Student: What chemical problem does this site on Protein GrpE, from a Myxococcales bacterium, pose for a binder?

Tutor: Its helices present a long, largely hydrophobic surface with charged and polar groups along it. A binder has to cover the greasy parts without burying those groups unpaired. Every structure and binding effect we discuss is computed, not measured.

Student: The target sequence is MSDEEVNESVESEDADASEEATDAPDDGAEAAAEEEAPAVEPAPSAADEVAALQRQLEEWKTRAYRSAADLDNLRKRFQKERDELRKFGVEGLIKDLLPVVDNLERAMSHASSGDGLIEGVKMVLRQFTQTMGRYGAEPFDAVGQPFDPTLHEAMTQMVSTEVEPGHVSSVFQRGWMLHGRLVRPAMVIVAKAPEGQDEAEA

The starting design, an 81-residue minibinder with three helices, is SDEAVERLREQLAELVRTHSERAFPSDSEEEREEIVADFVEAFIRLVGEAREAGPVDFDDLIASVTEARRRLAEALAEAAQ

Here is the predicted structure of the unmutated complex.
Amino acid sequence: MSDEEVNESVESEDADASEEATDAPDDGAEAAAEEEAPAVEPAPSAADEVAALQRQLEEWKTRAYRSAADLDNLRKRFQKERDELRKFGVEGLIKDLLPVVDNLERAMSHASSGDGLIEGVKMVLRQFTQTMGRYGAEPFDAVGQPFDPTLHEAMTQMVSTEVEPGHVSSVFQRGWMLHGRLVRPAMVIVAKAPEGQDEAEA
Amino acid sequence: SDEAVERLREQLAELVRTHSERAFPSDSEEEREEIVADFVEAFIRLVGEAREAGPVDFDDLIASVTEARRRLAEALAEAAQ
């Protein structure tokens, strides 16, 4: 049950305790003066107790080393999980702010152009984007790029002579990444060739 | 109006604060408040410049932020179960 039980005990034989061996006391002692005897245990028991304590000490040392290793492994795993949480923990904030930013960007696209006012707004929007960038969130430029269904969502296709068919001709809503992971695809209009000249490009 | 801007600022600050508490639980309160200030100041400045360029519907902006706060509070309560 406990190591204490193991520490105690058995043996005797010489003593003469009872083991499977019978110990034929009749044989021995008697004649046996070796006797054995019984008691058998005082000196051998002391040596047995020292050995048992040494084994117990080694077992506890091993347990201590395993526990220290387990704690270290847990600490490393916790640090890794904490690092991921910090890296991507702001995804909810970014997702909550993007619609508000988009609404402001659209409102500004309808404003009459005054050189100073429009440039002031562009400067502050750039500053806001830089603030987002400090936490790993970056918009990406889709205009002129080949349509990529992993980054872009096509709203419609329109004839364009300014970009190649199958490329993004305009961006309705900017896409955003967080530490290289897509938070929101770009909502785009894809160029197509004039009727009768549409060719698939691979 | 100045009153609408202050309501928007307050709502944004609480949204960012709640997210920063979740995202950076090991940071000090001062560090999280720096994050709050970064986003709120940058956003309010953007709203102010947009006002000078054209009309801004502050009630709609405030409603959008308030709804985001409500959804976040619901998500956090659900995760705590």

The first candidate makes binder edits E49→D and R71→V. E49, in helix 2, lies against target G120, V121 and V124, while R71, in helix 3, forms a salt bridge with target D96. What happens?

Tutor: Predicted affinity is much lower, and no reliable binding arrangement emerges. Valine cannot pair with D96, and aspartate holds its charge nearer the backbone, beside a nonpolar patch. Either could be responsible. The starting design remains our template, the best so far, on which each candidate is built.

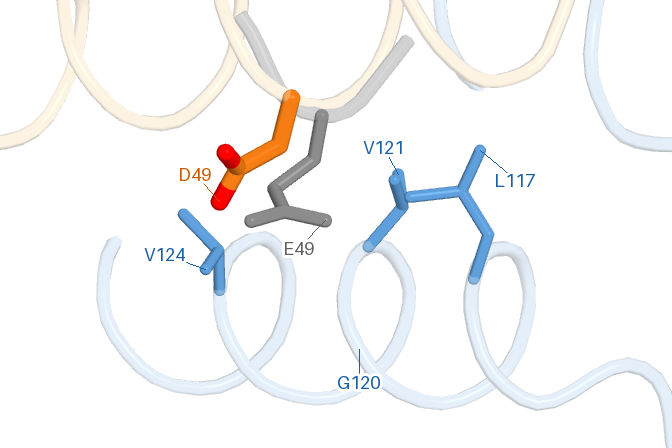
E49→D near target L117, G120, V121 and V124, with the old side chain gray, the new one orange and target residues blue. These views use one predicted model apiece and draw its polar contacts as dashes; the text goes by what most predictions agree on, which may be fewer bonds.

Student: What about R22→I with A68→G? Binder R22, in helix 1, only grazes target L85, and A68, in helix 3, rests against target D96.

Tutor: The modelled interaction gets weaker, with the binder's placement uncertain. Glycine removes a contacting methyl group and may loosen the helix, but its effect can't be separated from isoleucine's.

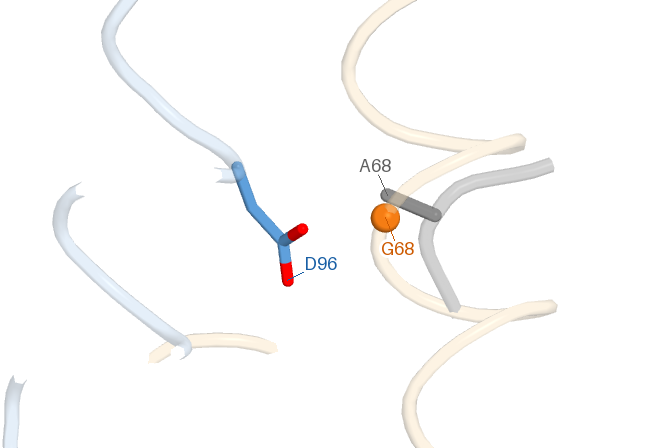
A68→G beside target D96.

Student: Binder S20, in helix 1, has no steady target contact. How does S20→I fare?

Tutor: It is expected to help, and I20 joins the template. The isoleucine lightly touches target V90 and L93. Elsewhere, binder A42 gains contact with target T131, while binder E52 eases away from target L117. Extending the hydrophobic face probably suits this patch, though such light contact may not explain the whole gain.

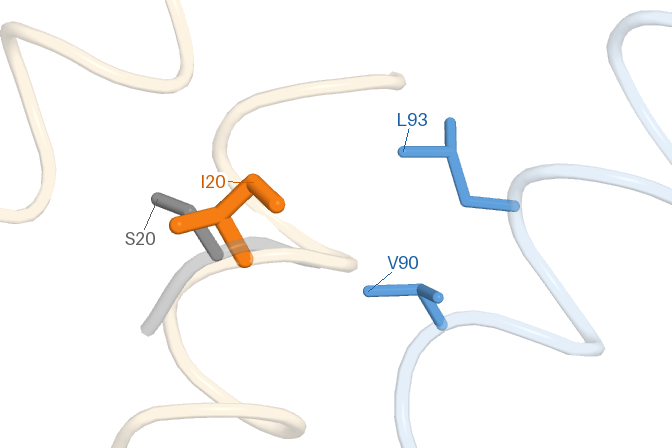
S20→I near target V90 and L93.

Student: Suppose we combine I20→Q with I35→E. Binder I20 has those light contacts, and I35, in helix 2, leans on target Y135.

Tutor: The pair is expected to hurt badly, and the complex has no dependable pose. Both edits put polar groups where hydrocarbon meets the target, plausibly shedding water with little in return. We keep both isoleucines.

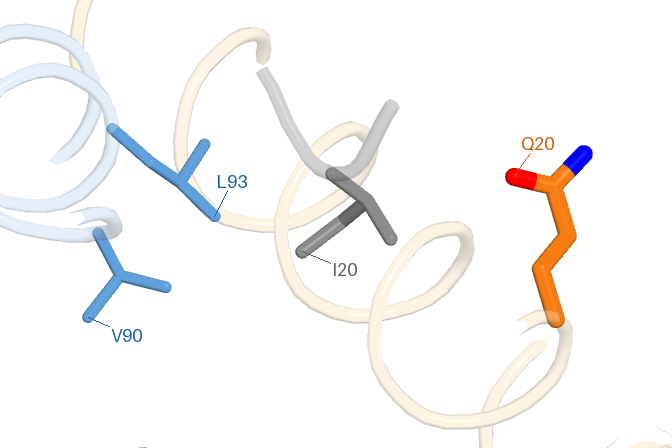
I20→Q laid onto the earlier design's pose, near target V90 and L93.

Student: And D38→Y with E52→Q, both in helix 2? Binder D38 makes a salt bridge with target R134 and a hydrogen bond to target Y135. E52 just brushes target L117.

Tutor: Predicted affinity falls sharply, with no trustworthy placement. Losing the charge opposite R134 seems the likelier cause, although this pair alone cannot establish that.

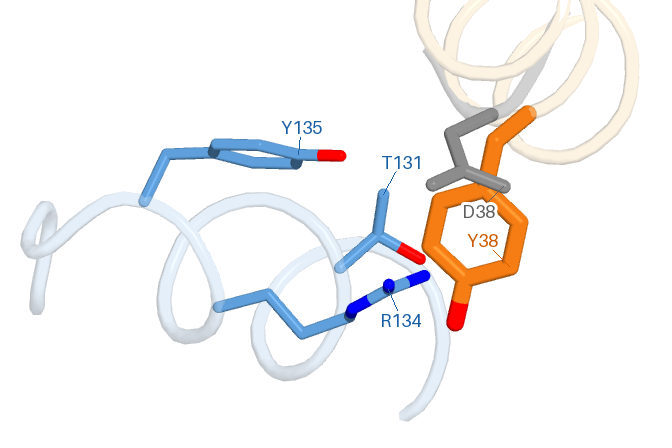
D38→Y near target T131, R134 and Y135.

Student: How about L12→Y and V56→A? Binder L12, in helix 1, hardly reaches target L97, and V56, in a loop, sits against target L104.

Tutor: Together they weaken the modelled interaction. Y12 makes fuller contact with L97, but A56 has no steady partner. Binder E49 and S64 gain contacts with target G120 and V100 respectively, while binder F43 loses V100. Uncovering L104 may cost more than the tyrosine supplies.

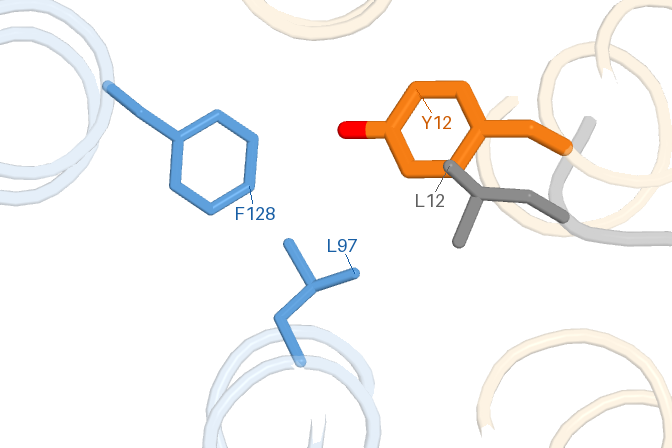
L12→Y near target L97 and F128.

Student: What does D38→Y do alone, replacing the binder's partner for target R134 and Y135?

Tutor: Predicted affinity is again far lower, and the pose is unresolved. So this edit is damaging without E52→Q. A bulky, neutral ring apparently cannot substitute for a small carboxylate here.

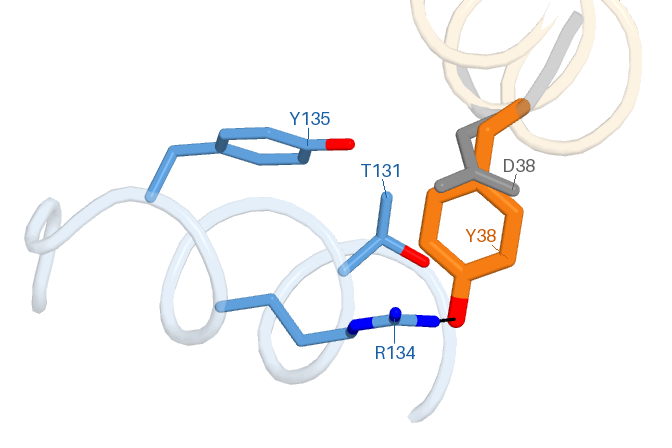
D38→Y as a single edit, near target T131, R134 and Y135.

Student: Take D38→I with S64→V. Binder D38 has those same partners, and S64, in helix 3, hydrogen-bonds to target N103.

Tutor: This candidate is expected to hurt. I38 only skims target T131, R134 and Y135, and V64 meets target V100. Binder R45 gains a hydrogen bond to target Q127, but both edited positions lose their polar pairings. Greasy contact seems a poor exchange, and the template stands.

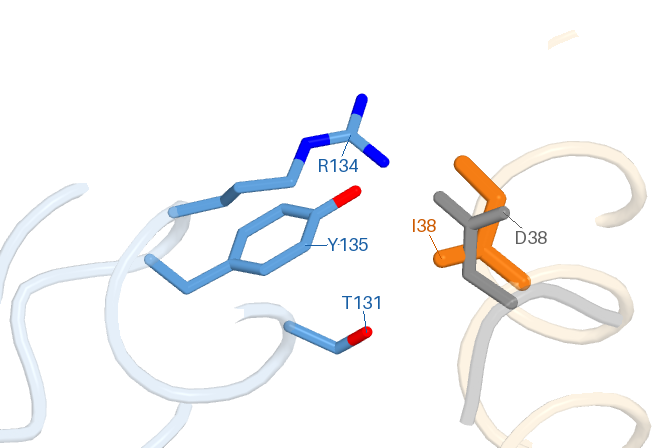
D38→I near target T131, R134 and Y135.

Student: Binder H19, in helix 1, lies over target G92 and L93, hydrogen-bonding to the L93 backbone and to D96. What follows from H19→F?

Tutor: The modelled interaction gets much weaker, and no convincing pose is found. Phenylalanine keeps a flat ring but lacks histidine's nitrogens, so it can make neither hydrogen bond. This spot appears to need polar atoms as well as shape.

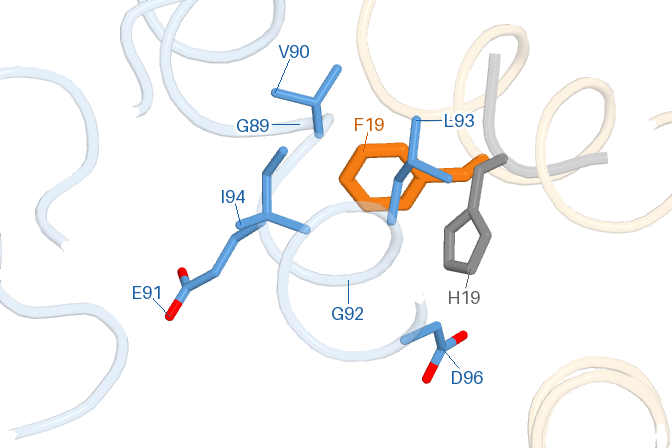
H19→F laid onto the earlier design's pose, near target G92, L93 and D96.

Student: Consider F24→R with A53→E. Binder F24, in the loop after helix 1, covers target R86 and V90. A53, in helix 2, is just within reach of target A111, L117 and V121.

Tutor: A large drop in predicted affinity follows, with no settled arrangement. Arginine might repel R86, and glutamate would bring charge to a hydrophobic patch. Their shares of the loss are unknown.

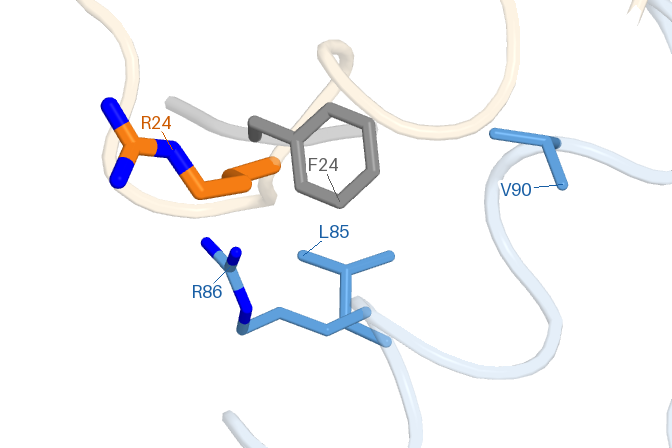
F24→R laid onto the earlier design's pose, near target L85, R86 and V90.

Student: And F24→Y with E49→A? Binder F24 contacts target R86 and V90, while E49 contacts target V121 and V124.

Tutor: Predicted affinity is higher, so both edits enter the template. Each new residue keeps those same partners, so the contacts don't explain the gain. Tyrosine preserves the ring, and alanine favors a helix while removing charge beside two valines, but neither can take sole credit.

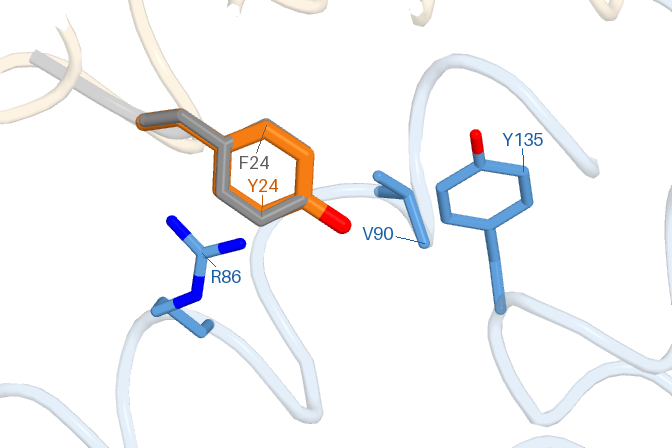
F24→Y near target R86, V90 and Y135.

Student: With binder Y24 now against target R86 and V90, what does Y24→Q do?

Tutor: It is expected to hurt greatly, leaving the binding geometry uncertain. Glutamine can form hydrogen bonds but lacks a broad aromatic face. Taken with the phenylalanine, tyrosine and arginine designs, this suggests that the ring is what matters.

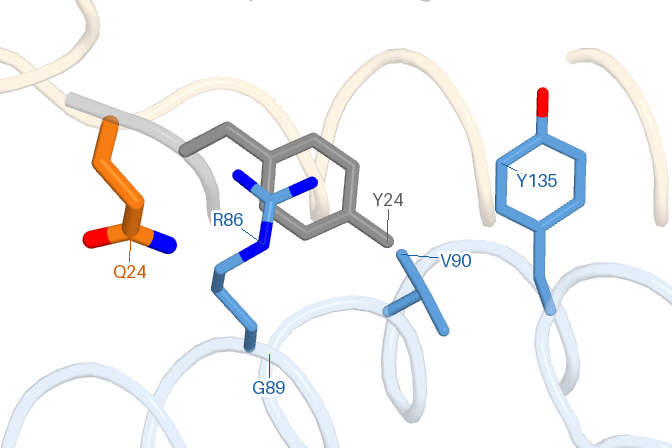
Y24→Q laid onto the earlier design's pose, near target R86, G89, V90 and Y135.

Student: What of S26→D with F43→L? Binder S26, in that same loop, grazes target R82. F43, in helix 2, nestles against target V100, L104 and F128.

Tutor: The modelled interaction gets stronger, and both are carried forward. D26 has no steady contact, while L43 meets target L97 and F128. Binder Y24 adds a hydrogen bond to the target R86 backbone and contact with G89, and binder D38 settles against target Y135, though binder L61 loses target L104. The smaller leucine may let the helices seat better, but the aspartate could also contribute.

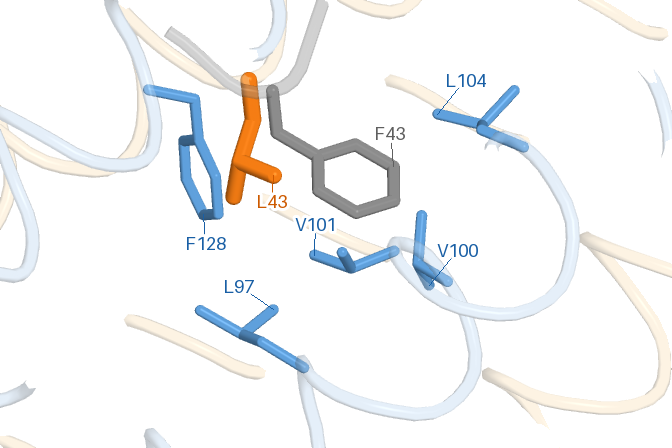
F43→L among target L97, V100, V101, L104 and F128.

Student: Binder A53 now rests on target L117. How does A53→L compare?

Tutor: Predicted affinity is about the same, so the template keeps alanine. Leucine reaches target M108, A111, L117, I118 and V121, and other contacts appear, including a salt bridge from binder D26 to target R82. However, the contacts that binder Y24 and D38 just gained disappear. Gains in one region seem to be offset in another.

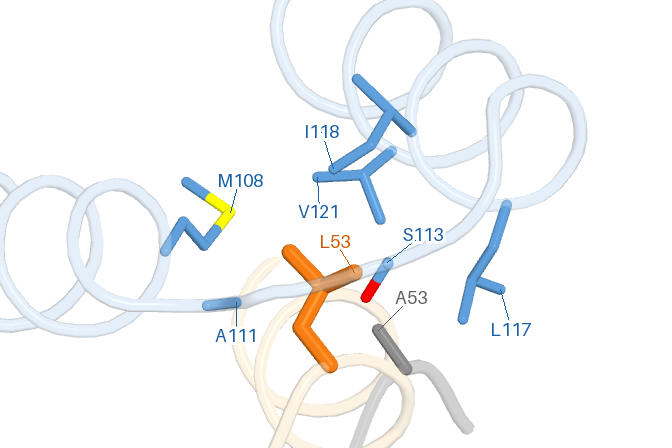
A53→L among target M108, A111, L117, I118 and V121.

Student: What happens with A42→F and E52→D, in helix 2? Binder A42 fits against target F128 and T131, and E52 has marginal contact with target L117.

Tutor: The modelled interaction becomes far weaker. F42 keeps both partners and adds target Q127, while D52 still only brushes L117. Binder F39 trades target I94 for F128, binder L46 loses F128, and binder A49 loses target V124. The large ring may wedge the surfaces apart, although aspartate could also unsettle the helix.

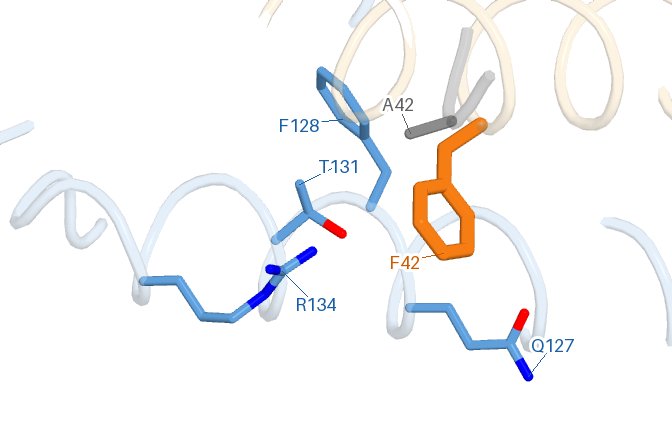
A42→F near target Q127, F128, T131 and R134.

Student: And L43→P with L61→Q? Binder L43 touches target L97 and F128, and L61, in helix 3, touches target V100 and N103.

Tutor: Predicted affinity is much lower. P43 retains only F128, and Q61 only V100. Binder Y24, D38 and A42 also lose packing against the target. Proline probably distorts helix 2, while glutamine makes a hydrophobic contact more polar, so both are suspects.

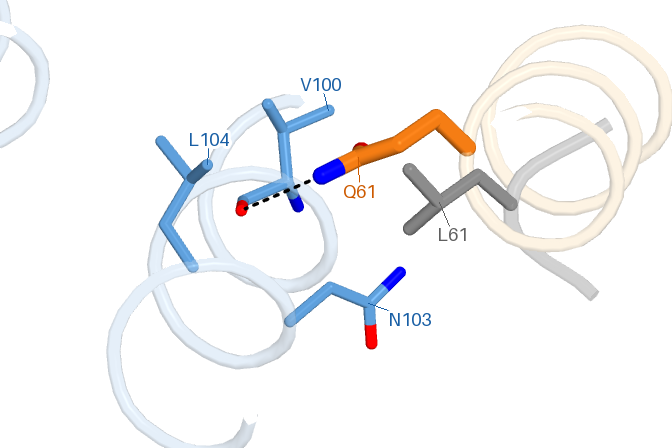
L61→Q near target V100, N103 and L104.

Student: How do L43→F and F58→V fare? Binder L43 lies against target L97 and F128, while F58, in helix 3, has no steady target contact.

Tutor: They are expected to hurt. F43 contacts target V100, V101 and F128, and V58 stays off the interface. Some contacts form elsewhere, but binder Y24 loses its bond to the target R86 backbone and its contact with G89, and binder F39 loses target I94. That fits a preference for leucine at 43, though F58→V might disturb the binder's own fold.

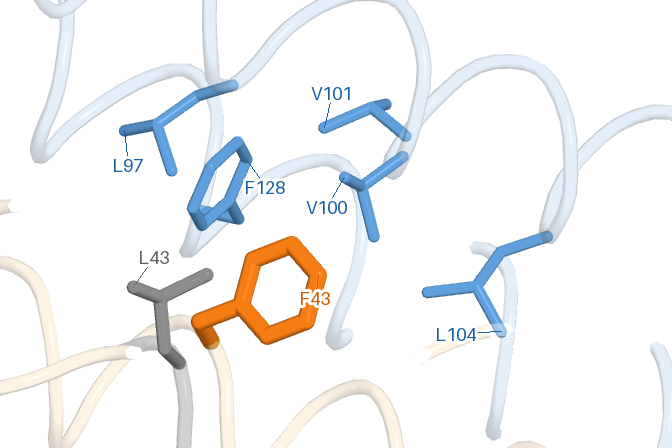
L43→F among target L97, V100, V101, L104 and F128.

Student: Which design is best overall?

Tutor: The template carrying S20→I, F24→Y, S26→D, F43→L and E49→A. Its predicted affinity is far higher than the starting design's, and its interface is modelled with confidence. Its sequence is SDEAVERLREQLAELVRTHIERAYPDDSEEEREEIVADFVEALIRLVGAAREAGPVDFDDLIASVTEARRRLAEALAEAAQ

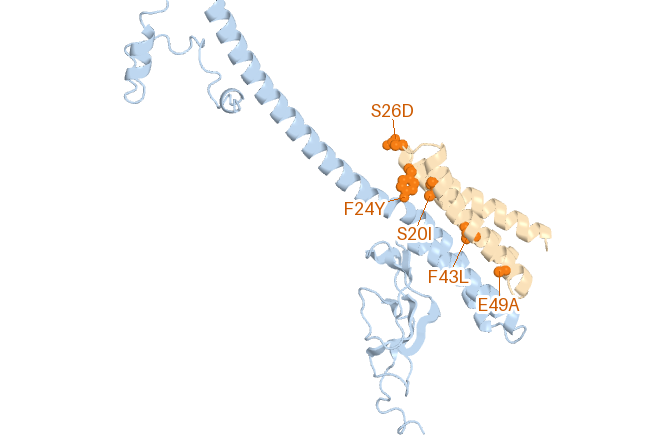
The whole final complex, with the target pale blue, the binder pale orange and side chains that differ from the start as orange spheres.

Student: So what does this target want from a binder?

Tutor: The predictions favor a hydrophobic face bordered by specific polar partners. Binder I35, F39, L43 and L46 cover the target stretch lined by Y135, L93, L97, F128 and L104, with V56 and L61 alongside. Single edits give the clearest support for isoleucine at binder position 20, an aromatic ring at 24 against target R86 and V90, a hydrogen-bonding histidine at 19 facing target L93 and D96, and aspartate at 38 facing target R134 and Y135.

Paired edits suggest, less firmly, keeping binder R71 opposite target D96, alanine at 42 and 49, and leucine at 43. The predictions disfavor swapping polar partners for greasy side chains, and probably also adding charge against hydrophobic patches, bulk at 42, or proline and glycine within helices. As leucine at 53 shows, more contact need not mean higher predicted affinity.